Interviewer: What chemical problem does this site on a glucagon receptor-like protein from Neognathae pose?

Designer: It mixes aromatic and aliphatic side chains with acids and bases. A binder has to cover the oily surface while leaving nearby charges either paired or in water. All structures and binding effects discussed here are computed, not measured in a laboratory.

Interviewer: The target sequence is: MGRPPLLSRVLRGTEDRSAQATLLAWHQYRLTCEQHLRLAPPSPGPVCNRSFDLYACWGDGTPNSTVTVPCPSYLPWHHRVQGGVVVRRCGPDGRWETDESGRTWQDNSQCEDTAPGQPLQ

The starting design, a 69-residue minibinder with three helices, is: QKDPEKIAKKFYKKFKKKMRELKNNKDADDDDAMKVFAKLFMEFLRELSKRGNEKEQEAALEMLAKLFQ

The two are predicted to dock like this:
Amino acid sequence: MGRPPLLSRVLRGTEDRSAQATLLAWHQYRLTCEQHLRLAPPSPGPVCNRSFDLYACWGDGTPNSTVTVPCPSYLPWHHRVQGGVVVRRCGPDGRWETDESGRTWQDNSQCEDTAPGQPLQ
Amino acid sequence: QKDPEKIAKKFYKKFKKKMRELKNNKDADDDDAMKVFAKLFMEFLRELSKRGNEKEQEAALEMLAKLFQ
């Protein structure tokens, strides 16, 4: 259990309290992720590399697989997406699949906040 | 190409505008403000992730901390 970083300590205004809660949760998620990734043993053979991508925590991906992680717990609407996952694909060469812009492809759609009563379509 | 200060300042400006709008709504609560921050923060993180340089990403986060002082 570490001290909050400088960023979370400077959020003091009343209108900033809600921002403080989310930022603190995100920072705790980041610290937990970075510790897990640092301490996890190296995987044998080629893998898609572990990383914290500022949004979610990824362990090593098995080549030629679809990889999922839970929706991040720091999201204020997390209770509405508890069964959801973020999705990536790890190619057969141990490289994360990318989109047309060259960025790592990932699907966050299960983790987005939708209004109650969203139409079926 | 934007420096990290511009990315953080753009986020902060949007946040302050949205928070002023929420203050004018008597029924808005801390959960509403938290969701506004979280949505804008996710956009900020998405923009930072487009930059591959960790030093620039950390500089933007540091600038954001200063703006919220």
């Amino acid at each position: 259990m570490g001290r909050p970083p400088l960023l979370s300590r400077v959020l003091r205004g009343t209108e900033d309290r809600s921002a403080q809660a989310t930022l603190l949760a995100w920072h705790q998620y980041r610290l937990t992720c970075e510790q897990h990734l640092r301490l996890a043993p190296p995987s044998p053979g080629p893998v898609c590399n572990r990383s914290f991508d500022l949004y979610a925590c990824w362990g090593d991906g098995t080549p030629n697989s679809t990889v999922t992680v839970p929706c991040p717990s720091y999201l204020p609407w997390h209770h509405r997406v508890q069964g959801g996952v973020v999705v990536r694909r790890c190619g057969p060469d141990g490289r994360w699949e990318t989109d047309e812009s060259g960025r790592t492809w990932q699907d966050n759609s299960q983790c987005e906040d939708t209004a109650p009563g969203q139409p079926l379509q | 190409q934007k420096d990290p200060e511009k990315i953080a300042k753009k986020f902060y400006k949007k946040f302050k505008k949205k928070m002023r709008e929420l203050k004018n709504n008597k029924d808005a609560d801390d959960d509403d403000a938290m969701k506004v921050f979280a949505k804008l923060f996710m956009e900020f993180l998405r923009e930072l992730s487009k930059r591959g340089n960790e030093k620039e990403q950390e500089a933007a986060l540091e600038m954001l901390a200063k703006l919220f002082q």

How does the binder mutant S49→K fare?

Designer: Predicted binding is improved, and it becomes the incumbent, the design that further changes build on. On helix 2, serine only grazes the target's D53 and L54. Lysine reaches far enough to form a salt bridge with D53 and rest against L54, though these contacts alone do not establish the cause of the gain.

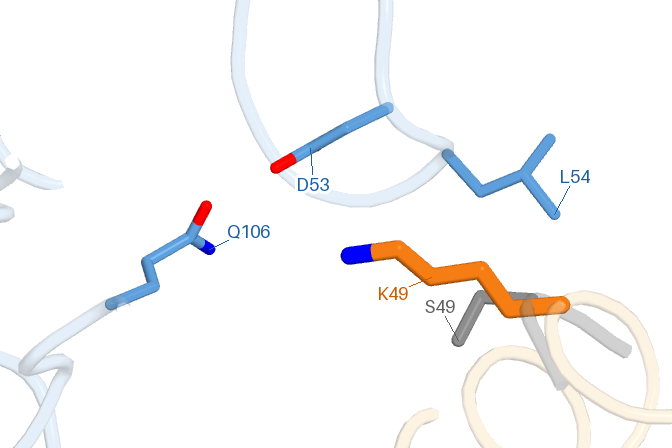
S49→K beside target D53, L54 and Q106, with the old side chain gray, the new one orange and target residues blue. Throughout, dashed lines are the polar contacts of just the one model drawn; the text follows the consensus of the predictions, so the two can differ.

Interviewer: What about L45→A, also on helix 2?

Designer: A large predicted loss, so leucine stays. It lies against the target's W26 and L54, whereas the alanine mutant cannot be placed reliably. A methyl group probably leaves too much of that hydrophobic space empty.

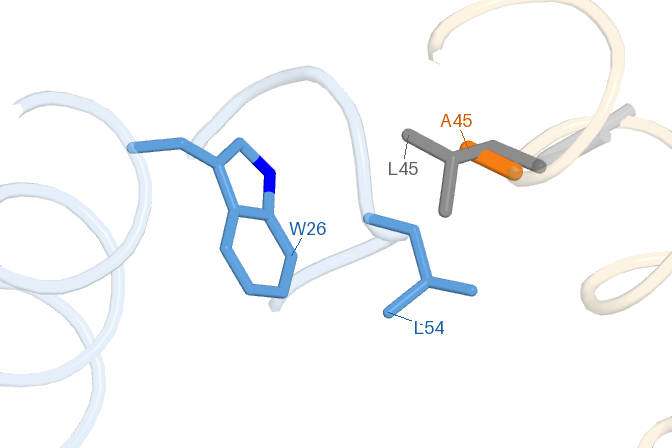
L45→A with target W26 and L54.

Interviewer: And Q1→N together with F41→L?

Designer: The pair is predicted to bind worse and is dropped. Position 1 makes no lasting contact either way. On helix 2, F41 packs against the target's L23 and W26, while leucine merely brushes T22. The missing ring is the likelier cause, but the changes are not separated.

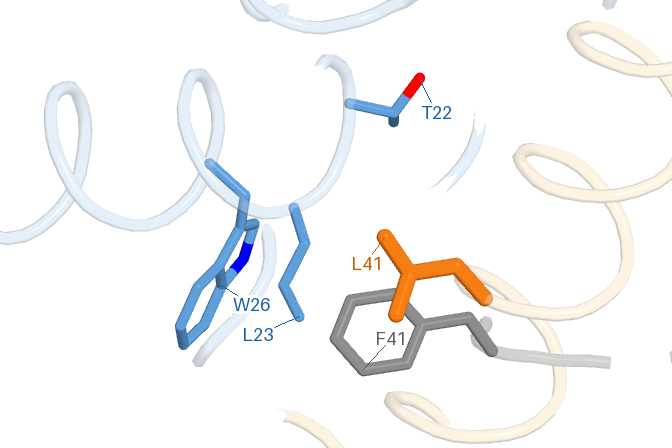
F41→L with target T22, L23 and W26.

Interviewer: What does L22→W do on helix 1?

Designer: Predicted binding is essentially unchanged, and the incumbent stands. Neither side chain holds a steady contact with the target. The binder shifts and trades contacts elsewhere, with no net benefit.

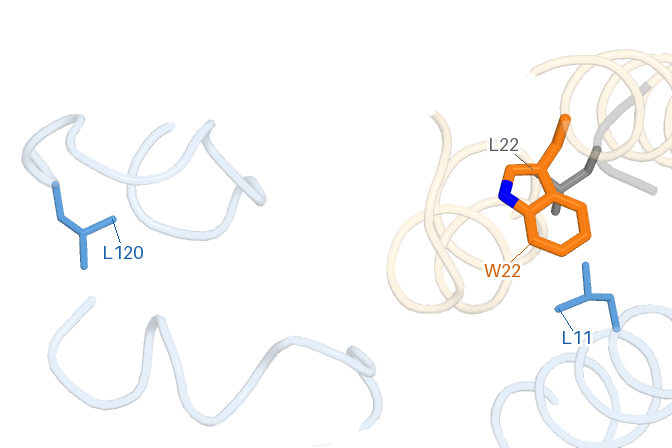
L22→W with target L11 and L120.

Interviewer: How about E58→V, on helix 3?

Designer: The modelled interaction gets much weaker, so glutamate stays. It forms a salt bridge with the target's R30, and the valine mutant has no dependable binding pose. That suggests the charge pair helps position the binder.

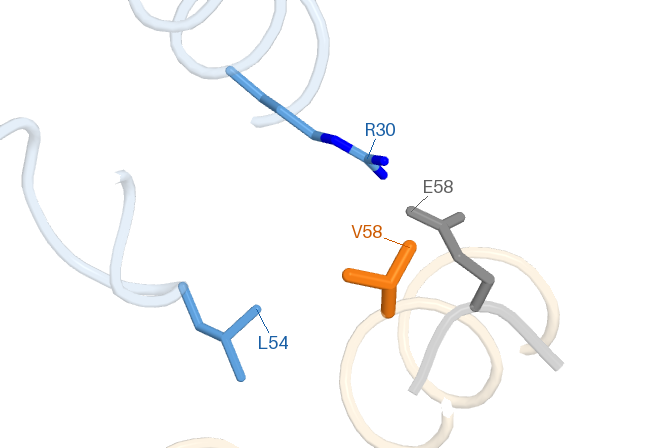
E58→V with target R30 and L54.

Interviewer: What happens with K35→R, on helix 2?

Designer: It is predicted to be helpful and is kept. Lysine sits near the target's R80, a like charge. Arginine lies against target W77 and forms a salt bridge with D113. Its flat guanidinium group plausibly suits a spot offering both an aromatic ring and an acid.

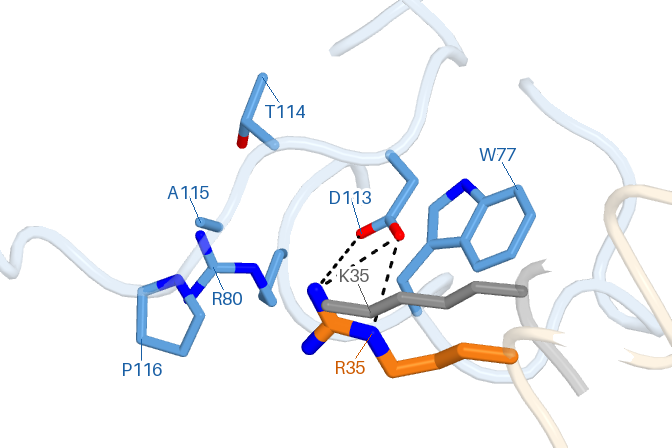
K35→R with target W77, R80, D113 and A115.

Interviewer: And F37→V, on the same helix?

Designer: Predicted binding is reduced, so F37 remains. Its ring covers the target's A19, T22 and L23. Valine meets S18, A19 and T22 but loses L23, probably because it is too short to span that stretch of helix.

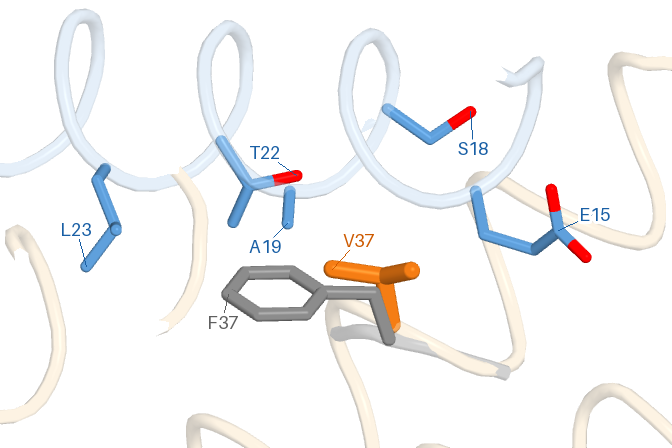
F37→V with target S18, A19, T22 and L23.

Interviewer: What comes of pairing M19→I with D32→M?

Designer: A predicted gain, and both are carried forward. On helix 1, position 19 touches the target's E15 before and after. On helix 2, D32 has no steady partner, but methionine reaches target G117. The binder's V36 and K39 also meet target P119, and its R35 hydrogen-bonds to the backbone of target A115. Closer engagement of this tail may explain the gain, though neither change can be credited alone.

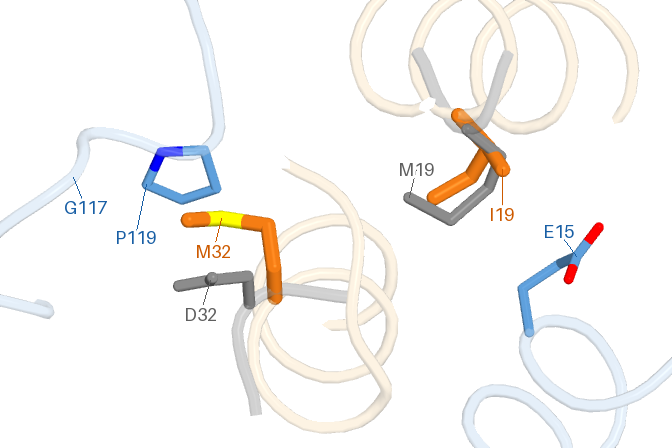
M19→I and D32→M with target E15, G117 and P119.

Interviewer: How does M42→D fare on helix 2?

Designer: It is predicted to be very harmful and is discarded. Methionine nestles against the target's Y55 and Y74, while aspartate only skims Y55 and N108, and contacts with target W77, A115 and P119 disappear elsewhere. A short, charged side chain probably pays heavily for shedding water among these rings.

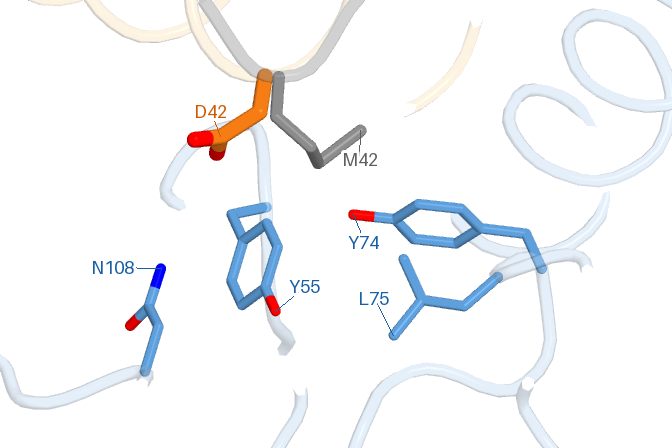
M42→D with target Y55, Y74, L75 and N108.

Interviewer: And F68→N, at the end of helix 3?

Designer: The modelled interaction gets weaker, so F68 stays. It rests on the target's D16 and A19, with a backbone hydrogen bond to Q20. Asparagine makes only glancing contacts there, suggesting that the broad nonpolar ring matters.

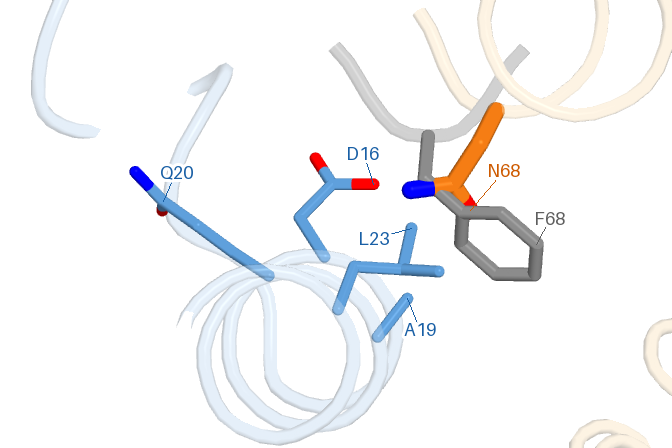
F68→N with target D16, A19, Q20 and L23.

Interviewer: What about F41→R?

Designer: That mutant is predicted to bind far worse and is rejected. Where phenylalanine sits against the target's L23 and W26, arginine yields no trustworthy pose. Together with the leucine-containing mutant, this suggests a need for both bulk and hydrophobicity.

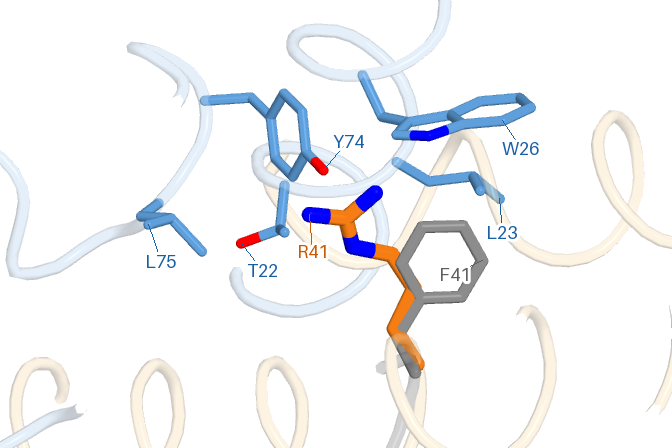
F41→R laid onto the incumbent's pose, with target T22, L23, W26, Y74 and L75.

Interviewer: What do F37→I and K39→I do together on helix 2?

Designer: Predicted binding is sharply reduced, and neither is kept. I37 touches the target's S18 and A19, giving up T22 and L23. I39 retains target W77 but loses lysine's salt bridge to D113 and its contacts with P119 and L120. The binder also shifts. Lost packing and lost charge pairing may both contribute.

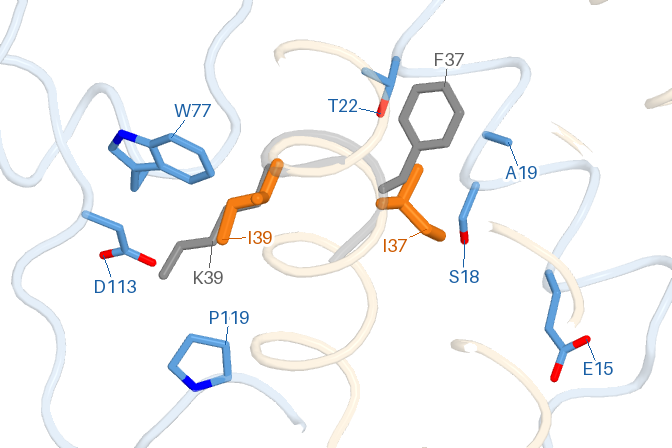
F37→I and K39→I with target S18, A19, T22, W77, D113 and P119.

Interviewer: And A33→R with E58→R?

Designer: A predicted loss, so the incumbent holds. On helix 2, A33 sits against the target's E15, while arginine hardly reaches S18. R58 loses the salt bridge to target R30, and helix 1 loses contacts too. This fits a preference for an acid at 58 without isolating it. The contacts do not explain why the pair costs less than valine at 58.

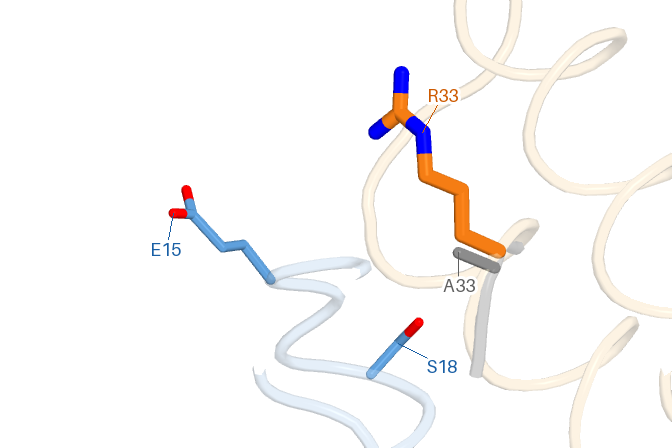
A33→R with target E15 and S18.

Interviewer: What does M34→A do on helix 2?

Designer: It is predicted to be harmless, but is not adopted. Alanine keeps methionine's contact with the target's P76 and loses S18. New contacts elsewhere, including a hydrogen bond from binder D30 to target T14, may compensate.

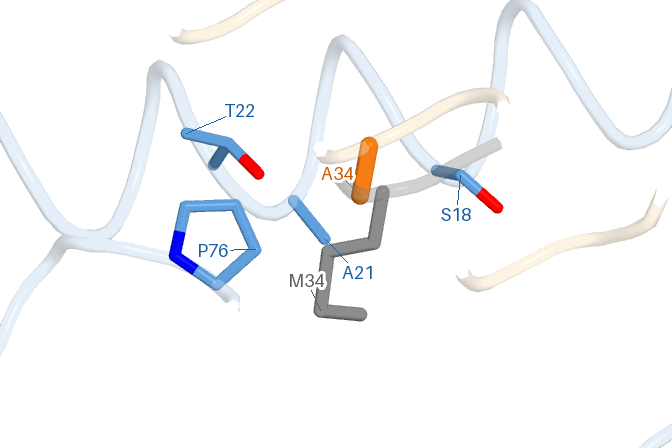
M34→A with target S18, A21, T22 and P76.

Interviewer: How about F15→Y, on helix 1?

Designer: The modelled interaction gets stronger, making this the incumbent. Phenylalanine leans on the target's E15, whereas tyrosine, with its added hydroxyl, packs against D16 and hydrogen-bonds to it. The binder shifts, gaining contacts with target L54 and V10 while losing salt bridges to E15 and D16. The benefit could come from the new bond, the repositioning or both.

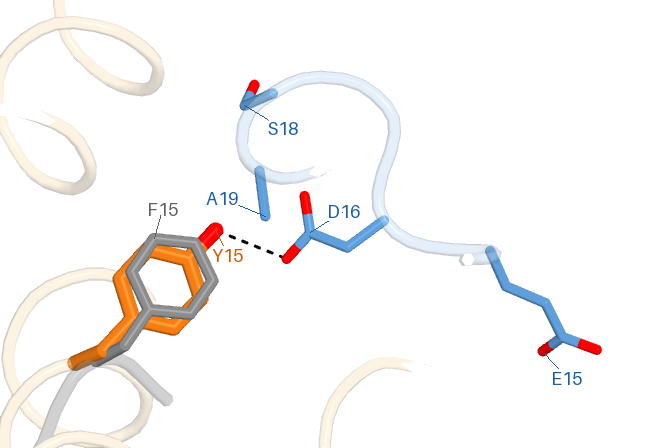
F15→Y with target E15, D16, S18 and A19.

Interviewer: And M42→I?

Designer: Predicted binding is about the same, so methionine stays. Isoleucine keeps the target's Y55 and L75 and exchanges Y74 for W77. Set beside aspartate, it suggests that nonpolar character matters more here than exact shape.

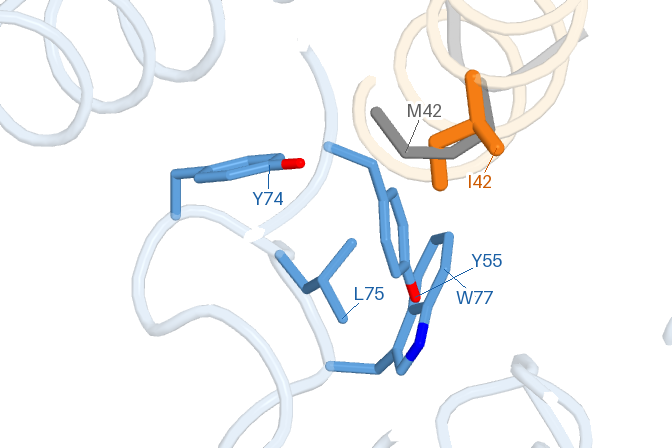
M42→I with target Y55, Y74, L75 and W77.

Interviewer: What happens with A38→G, on helix 2?

Designer: The modelled interaction holds roughly level, and alanine is retained. Without the methyl group, contact with the target's P76 and W77 becomes faint. Meanwhile the binder's Y15 moves its hydrogen bond from target D16 to the backbone of E15, so that particular pairing seems replaceable.

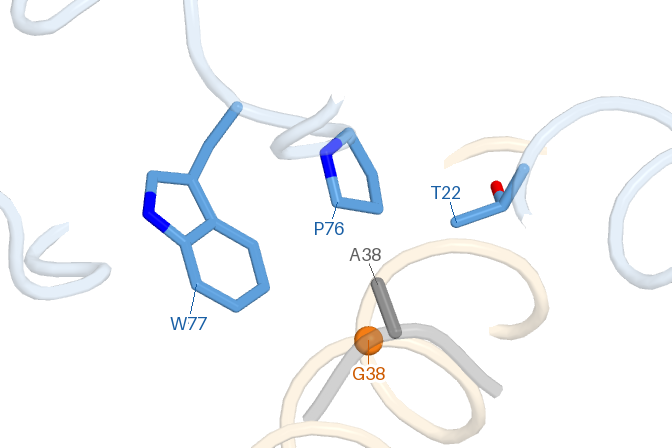
A38→G with target T22, P76 and W77.

Interviewer: And K49→N?

Designer: It is predicted to bind about as well, and lysine stays. Asparagine gives up the salt bridge and only brushes the target's D53 and L54, but also removes a positive charge near target R88. Those effects may cancel. The contacts do not explain why lysine beats serine yet only ties with asparagine.

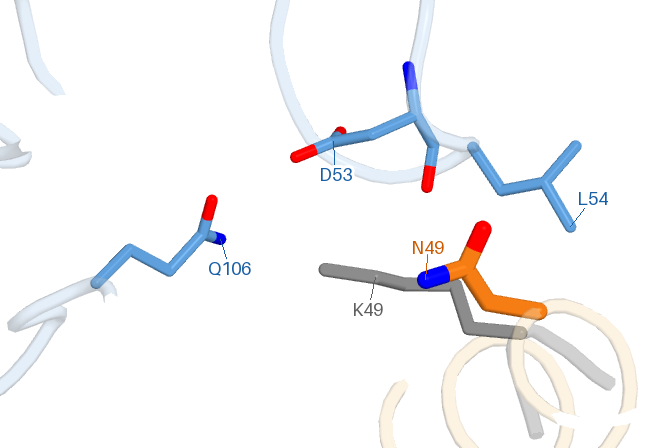
K49→N with target D53, L54 and Q106.

Interviewer: Which design comes out best overall?

Designer: The one carrying F15→Y, M19→I, D32→M, K35→R and S49→K. It is predicted to bind far better than the start, with a confidently modelled interface. Its sequence is: QKDPEKIAKKFYKKYKKKIRELKNNKDADDDMAMRVFAKLFMEFLRELKKRGNEKEQEAALEMLAKLFQ

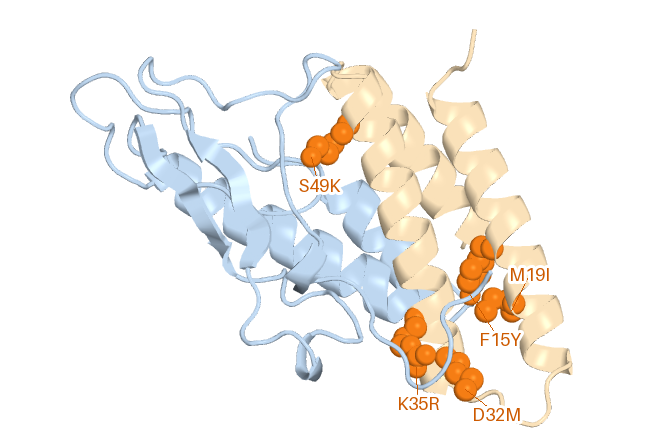
The final complex, with the target pale blue, the binder pale orange and side chains that differ from the start as orange spheres.

Interviewer: So what does this target want from a binder?

Designer: The predictions favor a hydrophobic face on helix 2: phenylalanines at 37 and 41 against the target helix running from A19 to W26, leucine at 45 against target W26 and L54, and methionine or isoleucine at 42 beside target Y55 and L75. On helix 3, they favor phenylalanine at 68 and glutamate at 58, facing target R30.

Around that core, they favor tyrosine at 15 near target E15 and D16, and arginine at 35 near target W77 and D113. Lysine at 39 and the I19 and M32 pair have support only from combined changes. Position 49 accepts lysine or asparagine, while 34 and 38 tolerate smaller residues. The predictions argue against shrinking the large hydrophobic anchors, putting charge at 41 or 42, and removing the acid at 58.